# Mutating a nanobody against glycine cleavage system H protein

The surface this nanobody covers on glycine cleavage system H protein is made mostly of beta strands, bordered by loops and a stretch of helix. It mixes acidic side chains with nonpolar ones.

Target sequence: MKFTEEHEWLRAEDDVIVVGITEHATTQLGDIVFVELPEVGTTVVKDEEIVVIESVKAASDIMAPIDGEIVEVNTALTDNPGLANDDAIGDGWFFKIKPSDPSQMDGLMDEAAYNKLIS

Starting nanobody: QVQLQESGGGLVQAGGSLRLSCAVSGSTSDVKITDWYRQAPGKQRELVASLTILGRTNYADSVKGRFTITRDNAKNTVYLQMNSLKPEDTAVYYCHAISQRGLLPDTREEYWGQGTQVTVSS

The predicted pose of the binder on its target:
Amino acid sequence: MKFTEEHEWLRAEDDVIVVGITEHATTQLGDIVFVELPEVGTTVVKDEEIVVIESVKAASDIMAPIDGEIVEVNTALTDNPGLANDDAIGDGWFFKIKPSDPSQMDGLMDEAAYNKLIS
Amino acid sequence: QVQLQESGGGLVQAGGSLRLSCAVSGSTSDVKITDWYRQAPGKQRELVASLTILGRTNYADSVKGRFTITRDNAKNTVYLQMNSLKPEDTAVYYCHAISQRGLLPDTREEYWGQGTQVTVSS
Repeated sequence: MKFTEEHEWLRAEDDVIVVGITEHATTQLGDIVFVELPEVGTTVVKDEEIVVIESVKAASDIMAPIDGEIVEVNTALTDNPGLANDDAIGDGWFFKIKPSDPSQMDGLMDEAAYNKLIS
Repeated sequence: QVQLQESGGGLVQAGGSLRLSCAVSGSTSDVKITDWYRQAPGKQRELVASLTILGRTNYADSVKGRFTITRDNAKNTVYLQMNSLKPEDTAVYYCHAISQRGLLPDTREEYWGQGTQVTVSS
């Protein structure tokens, strides 16, 4: 599993990457009450804002962690945004990307590096 | 940078209506929340109405049912429709915006307009 400085986790699943936000991020955001997901088929560039999250504390973004194409989104978050809080690294995933350059994963943090970032 | 320009204040009789406008310019894509605050003489500045980028609204109890916040995305303008005005609504009204890029609030910035006077006569 890989991580970003923007508090995303990335898990490889066959030829796609599953992306969500860390338990640290959900704790800091508080209860998530609304999520706007990107359209499937959208081509994204690393650091592009692609998801809008509204919590009781703020409105914020998830950024594209790598370049690629959005191939799936978690529509359960539309009906139950709190799933992102309740199961951040499991069923609370946000979207799946097919990477245009898989080597971008090599520049991301492992769990140890991420745990040092948030300590 | 975000710049906010209020307009539409003035003098109105009790029971009347006004619409305030806040033109939002500059780096507007990161604006996540636009609010109206007001400050009466001798009082603390208070939140009146709030509007998120996804369209969620919140109102102070004192204005619920009378005031409505809306947005025209084509004009990058936020409105406060104020109906059934009372003398206690007399204040300087301020537009306020929060911009933020990314997930956690370390890039959060706040911007204020100059204010517009609303005076409600009895």

The structures and outcomes here all come from computation, so positive and negative describe predictions, not measured binding. Residues are numbered sequentially along each chain, without an antibody numbering scheme. Every mutation is in the binder, and each step is built on and compared with the running best, initially the starting nanobody.

## Step 1: L103F

Binder Leu103, in CDR3, rests against target Ile21 and Leu29, while its backbone hydrogen-bonds to target Ser60 and Asp61. Swapping it for phenylalanine has a strongly negative predicted effect, and the mutation is dropped. The variant cannot be placed reliably on the target, perhaps because a rigid ring is too bulky for this nonpolar patch.

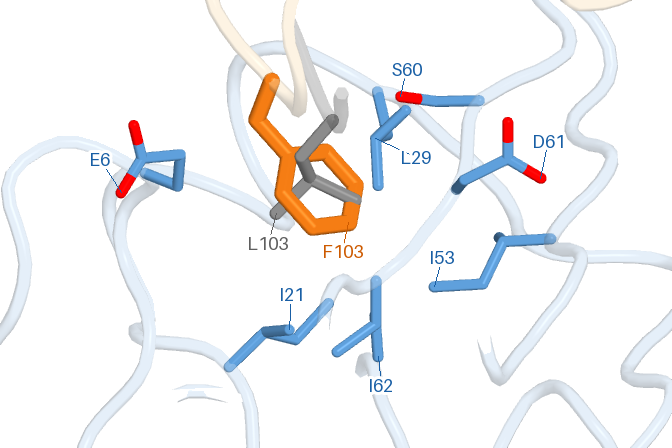
L103F near target Ile21, Leu29, Ser60 and Asp61, with the old side chain gray, the new one orange and target residues blue. Each close-up shows one of several predicted models, with close polar atoms joined by dashes; the text counts only contacts that most of the models share.

## Step 2: K32R, T34K, Q100R and R101G

In the binder's CDR1, Lys32 forms a salt bridge with target Asp61, and Thr34 has no consistent partner. In CDR3, Gln100 grazes target residues 59 to 61, while Arg101 pairs with target Glu49, touches Met63 and hydrogen-bonds to the Asp47 backbone.

The predicted effect is negative, with no dependable pose. Losing the arginine's contacts is a plausible cause, though no mutation is isolated.

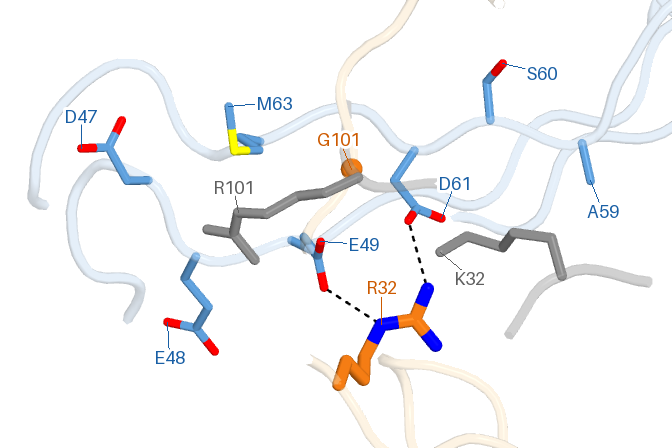
R101G and K32R with target Asp47, Glu49, Asp61 and Met63.

## Step 3: L54I

Binder Leu54, in CDR2, lies against target Phe34, Glu36, Val52 and Glu54, and its backbone hydrogen-bonds to that last glutamate. With isoleucine, the predicted effect is negative. The binding geometry is uncertain, but branching closer to the backbone may fit poorly here.

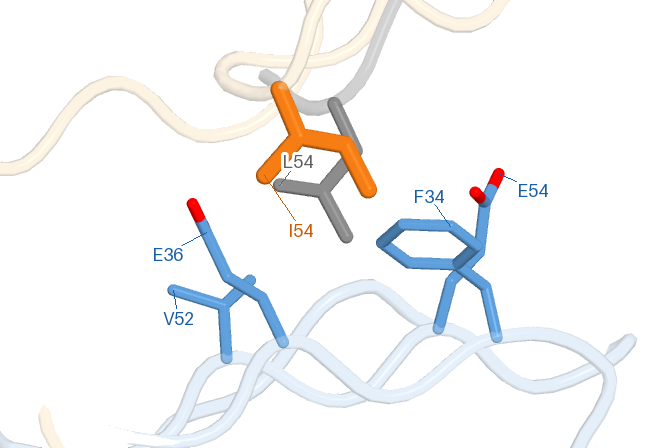
L54I beside target Phe34, Glu36, Val52 and Glu54.

## Step 4: S29K, D30K, T52R and G102V

Binder Ser29 skims target Glu49, and binder Asp30 sits near the like charges of target Glu49 and Asp61. Binder Thr52 hydrogen-bonds to target Glu54, and binder Gly102 pairs backbone to backbone with target Asp61.

Together the mutations have a strongly negative predicted effect, and no clear pose emerges. Extra positive charge might suit an acidic surface, but crowding by the arginine or valine could outweigh it.

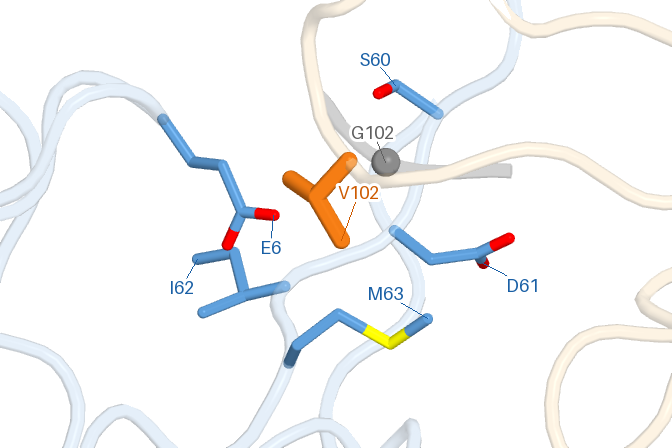
G102V near target Glu6, Ser60 and Asp61.

## Step 5: T52A and L54Q

Both original CDR2 residues contact target Glu54, and the leucine also covers target Phe34 and Val52. The predicted effect is negative. There is no trustworthy pose to inspect, though alanine lacks threonine's hydrogen-bonding hydroxyl and glutamine may be too long a polar replacement.

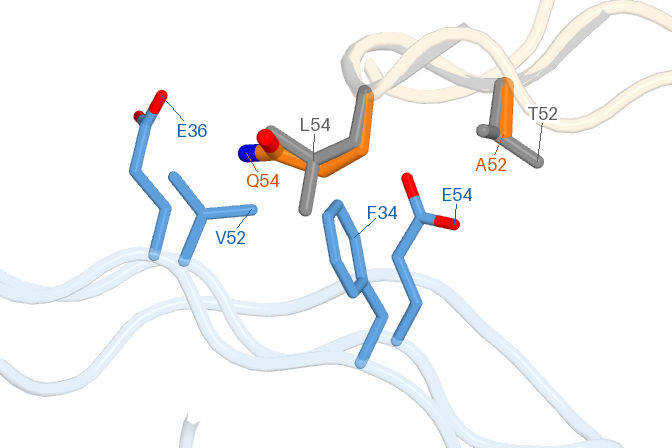
L54Q and T52A laid onto the earlier design's pose, near target Phe34, Val52 and Glu54.

## Step 6: L54S

Here binder Leu54, with its contacts to target Phe34, Glu36, Val52 and Glu54, shrinks to serine. The predicted effect is positive, and L54S enters the running best.

Serine keeps the Phe34 contact and the backbone hydrogen bond, and adds a side-chain hydrogen bond to target Glu54. A short hydroxyl donor beside that carboxylate seems worth more than leucine's broader packing.

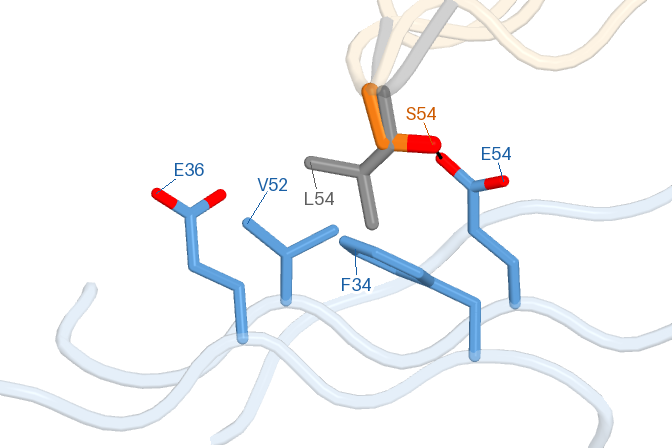
L54S with target Phe34, Glu36, Val52 and Glu54.

## Step 7: S54R

Binder Ser54, touching target Phe34 and hydrogen-bonded to target Glu54, becomes arginine. The result is a large negative predicted effect, so serine stays. Arginine reaches target Val52 and forms a salt bridge with Glu36, but gives up the hydrogen bonds to Glu54, which apparently matter more.

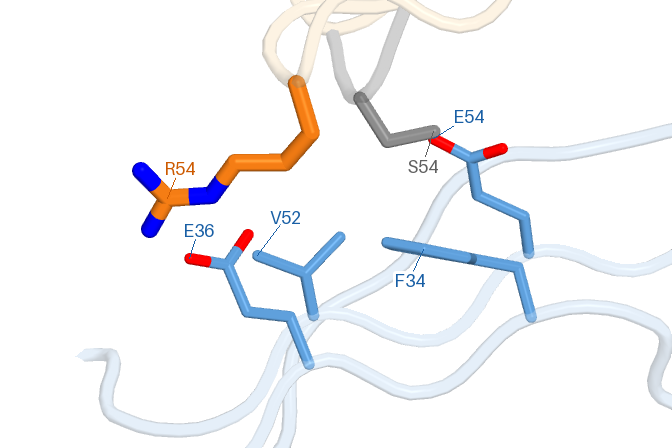
S54R among target Phe34, Glu36, Val52 and Glu54.

## Step 8: S54F, R56Y, N58L and L104P

In the binder's CDR2, Ser54 hydrogen-bonds to target Glu54, Arg56 forms a salt bridge with it, and Asn58 brushes target Lys57. Binder Leu104 contacts target His7, Gln28 and Leu29.

The predicted effect is strongly negative, leaving the placement unresolved. Removing side-chain partners of target Glu54 could be responsible, as could proline's constraint on CDR3.

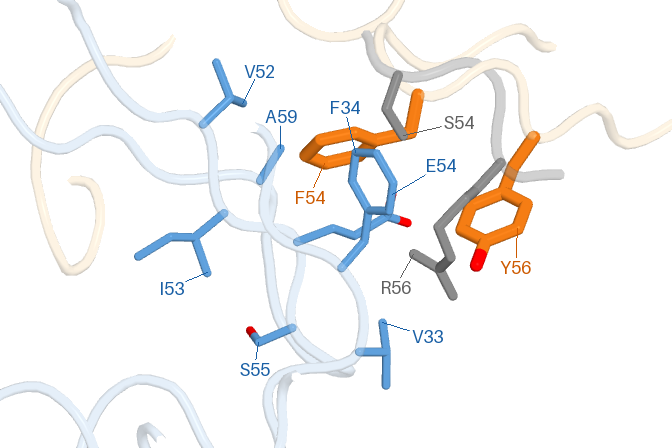
S54F and R56Y near target Val33, Phe34, Glu54 and Ser55.

## Step 9: R56G and R101K

These binder arginines form salt bridges with target Glu54 and Glu49, respectively. Replacing both has a strongly negative predicted effect, without a reliable model of the complex. Glycine cannot make a side-chain salt bridge, and lysine has less reach and fewer hydrogen-bond donors than arginine, so either may contribute.

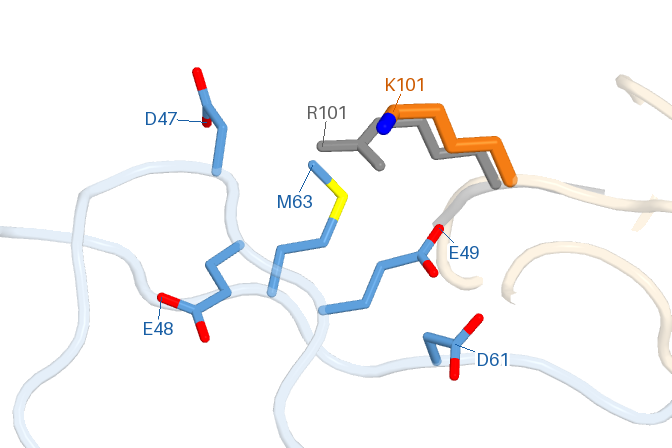
R101K beside target Asp47, Glu49 and Met63.

## Step 10: I53V and L104E

Binder Ile53 only grazes target Val52 and Glu54, while binder Leu104 leans on target His7, Gln28 and Leu29. The predicted effect is positive, and both mutations carry forward.

Valine remains peripheral, while glutamate trades leucine's packing for a hydrogen bond to target His7. Other contacts shift too: binder Ile33 and Gln100 settle against target Ala59 and Ser60, respectively, and binder Gly102 loses its backbone pairing with target Asp61. The His7 bond is a plausible benefit, but the step does not separate the two mutations.

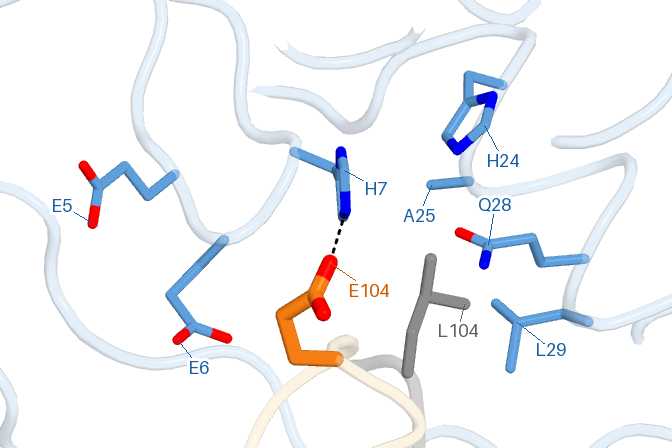
L104E with target Glu6, His7, Gln28 and Leu29.

## Step 11: D30S and T107S

Binder Asp30 lies near acidic target Glu49 and Asp61, and binder Thr107 in CDR3 makes no lasting contact. The predicted effect is roughly neutral, so neither mutation is kept.

Ser30 removes the like-charge pairing but only skims target Glu49, and binder Lys32 loses a salt bridge to that glutamate. These changes may cancel.

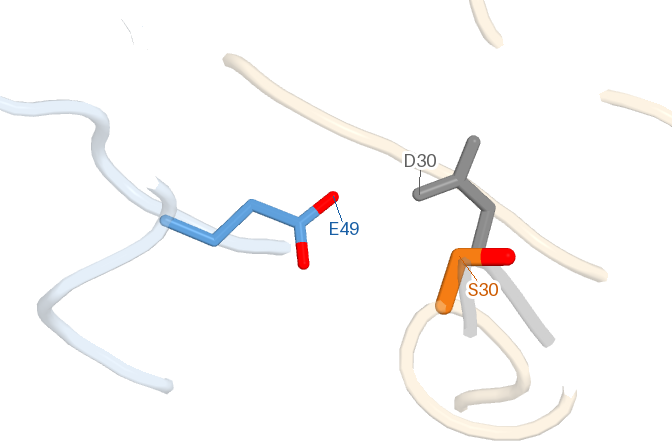
D30S next to target Glu49.

## Step 12: R101K

Binder Arg101, which engages target Glu49, Met63 and the Asp47 backbone, now changes alone. Its replacement by lysine has a negative predicted effect. Lysine loses those interactions and only brushes target Glu6, Ser60 and Asp61. This suggests that the site needs arginine's reach and flat guanidinium group as well as its charge.

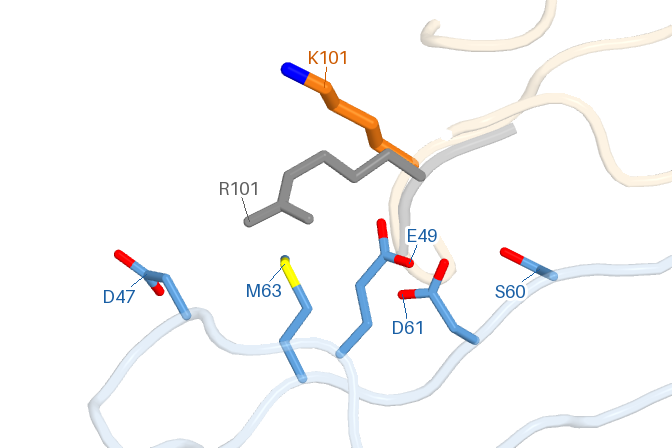
R101K among target Asp47, Glu49, Ser60, Asp61 and Met63.

## Step 13: I33R, R56A, R101N and L103A

Binder Ile33 touches target Ala59, the two arginines pair with target Glu54 and Glu49, and binder Leu103 sits on target Ile21 and Leu29. The predicted effect is strongly negative. No convincing pose results, probably because salt bridges and nonpolar contacts are disrupted across the three CDRs at once.

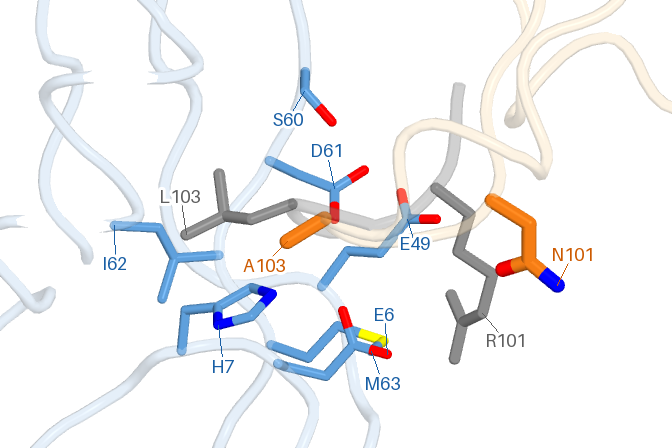
L103A and R101N laid onto the earlier design's pose, near target Glu6, Glu49, Asp61 and Met63.

## Step 14: I33S

Binder Ile33 gives CDR1 a nonpolar contact with target Ala59. Serine here produces a large negative predicted effect. It finds no stable partner, and binder Gln100 also loses its packing against target Ser60. Alanine offers only a methyl group, so the binder probably has to supply the bulk that closes the gap.

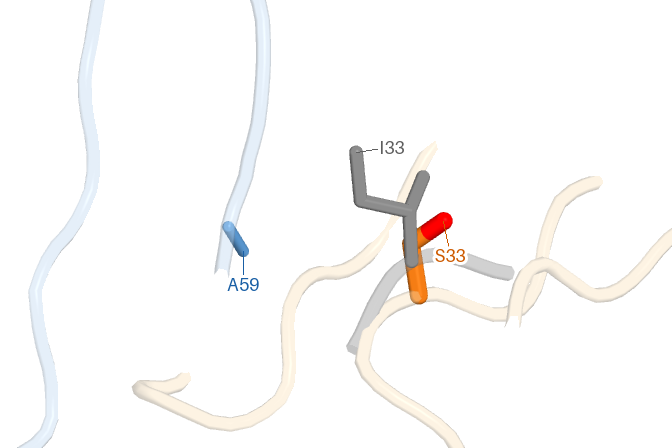
I33S opposite target Ala59.

## Step 15: I33V, T52D, S54G and R101K

Binder Ile33 meets target Ala59, binder Thr52 and Ser54 hydrogen-bond to target Glu54, and binder Arg101 pairs with target Glu49. For this combination the predicted effect is strongly negative, and the pose is uncertain. R101K is already unfavorable alone, and removing both hydroxyls while putting an acid beside target Glu54 likely adds to the cost.

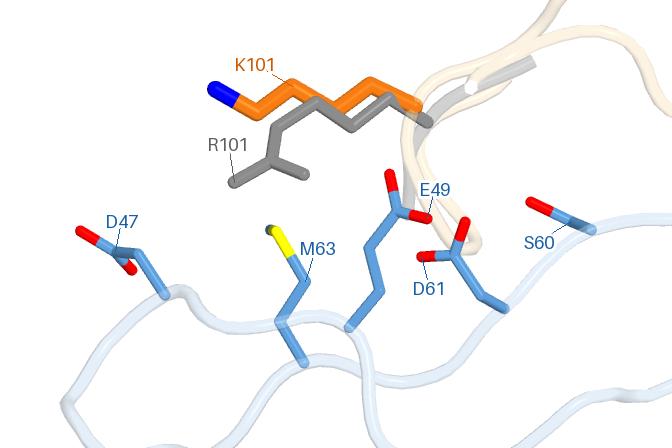
R101K laid onto the earlier design's pose, with target Asp47, Glu49 and Met63.

## Step 16: D30S, V31I, P105L and R108Q

Binder Asp30 still faces target Glu49 and Asp61, and binder Pro105 in CDR3 touches target Gln28. Binder Val31 and Arg108 have no persistent target contacts. The predicted effect is positive, and all four mutations join the running best.

Ser30 now hydrogen-bonds to target Glu49, Leu105 covers Gln28 and Leu29 on the target helix, and binder Glu104 gains a backbone hydrogen bond to target Glu6. Ile31 and Gln108 still lack steady partners. Since D30S with T107S is neutral, the leucine's added packing is a tempting explanation, but no single mutation can take the credit.

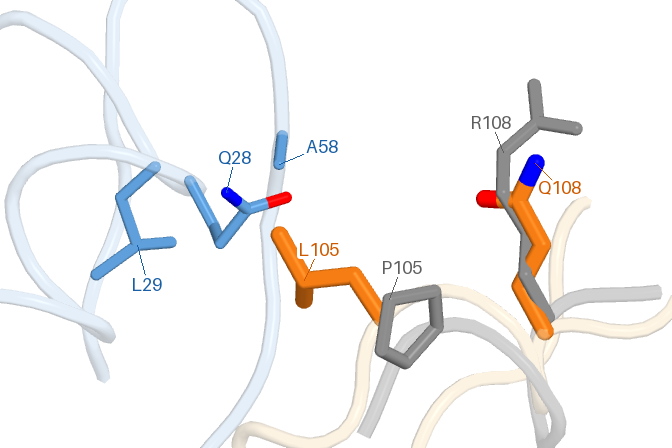
P105L and R108Q, shown with target Gln28, Leu29 and Ala58.

## Step 17: T52S and R101E

Binder Thr52 both touches and hydrogen-bonds to target Glu54, while binder Arg101 engages target Asp47, Glu49 and Met63. The pair of mutations has a strongly negative predicted effect.

Serine retains the hydrogen bond, but Glu101 puts a negative charge against target Glu49, which also loses its bonds to binder Ser30 and Lys32. The charge reversal is the likelier cause.

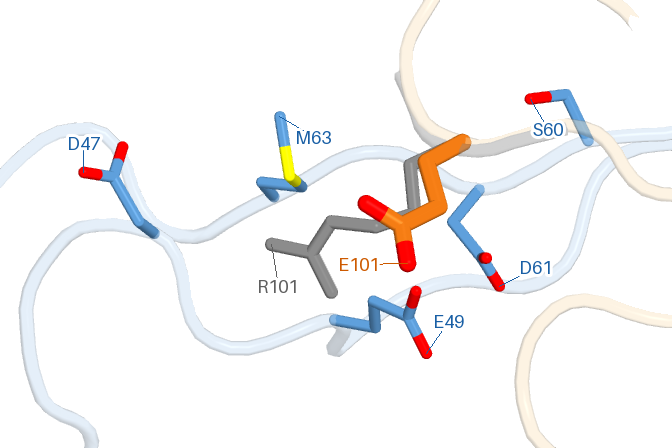
R101E beside target Asp47, Glu49, Asp61 and Met63.

## Step 18: Q100N

Binder Gln100, resting against target Ser60, is shortened by one methylene. The predicted effect is strongly negative, so glutamine stays.

Asparagine keeps the Ser60 contact and adds a hydrogen bond to the target Ala59 backbone. Elsewhere, binder Lys32 loses its salt bridge to target Glu49, and binder Ile33 and Leu105 lose their packing against target Ala59 and Gln28, respectively. The shorter side chain may shift the interface in a way that costs more than it gains.

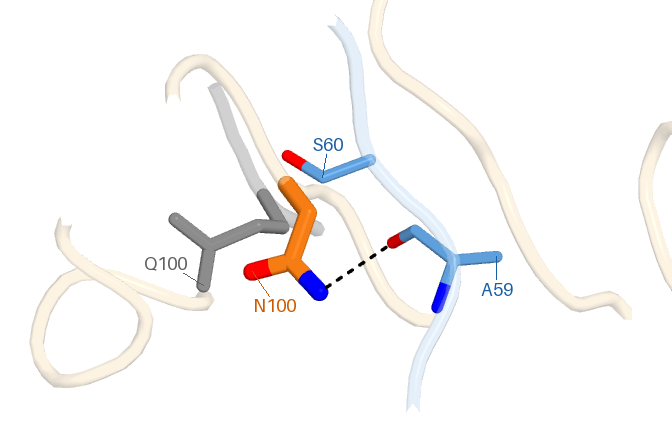
Q100N with target Ala59 and Ser60.

## The overall best design

The design from step 16 is the overall best, with a large positive predicted effect relative to the start and a confidently modelled interface. It carries D30S, V31I, I53V, L54S, L104E, P105L and R108Q.

Final sequence: QVQLQESGGGLVQAGGSLRLSCAVSGSTSSIKITDWYRQAPGKQRELVASLTVSGRTNYADSVKGRFTITRDNAKNTVYLQMNSLKPEDTAVYYCHAISQRGLELDTQEEYWGQGTQVTVSS

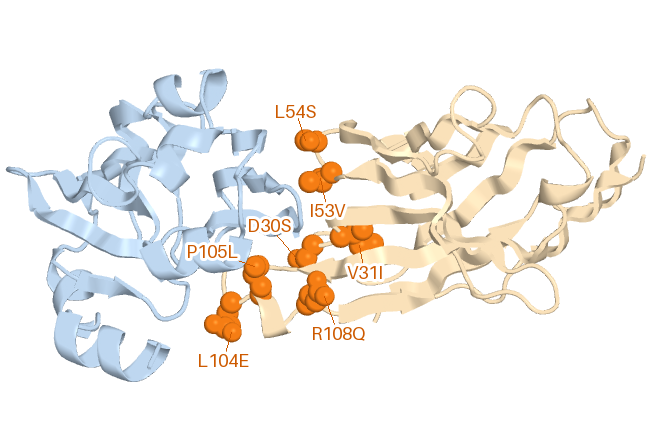
The whole final complex, with the target pale blue, the binder pale orange and side chains that differ from the start as orange spheres.

## What this target wants from a binder

The predictions favor well-placed partners for the target's acids. Target Glu54 takes small hydroxyl side chains at binder positions 52 and 54, alongside binder Arg56. Target Glu49 pairs with binder Arg101, Lys32 and Ser30, and that lysine also reaches target Asp61. Single mutations support serine at 54 and arginine at 101 most directly.

For packing, the predictions favor binder Ile33 over target Ala59, the full length of binder Gln100 against target Ser60, and aliphatic binder Leu103 on target Ile21 and Leu29. Binder Glu104 at target His7 and binder Leu105 on the helix are favored too, though only as parts of combinations. Binder Gly102 contributes backbone hydrogen bonds and is probably best left small.

On the binder, the predictions argue against an aromatic ring at 103, isoleucine or arginine at 54, lysine or an acid at 101, and smaller side chains at 33 or 100. Even a conservative swap or a new salt bridge can weaken predicted binding when existing contacts are lost along the way.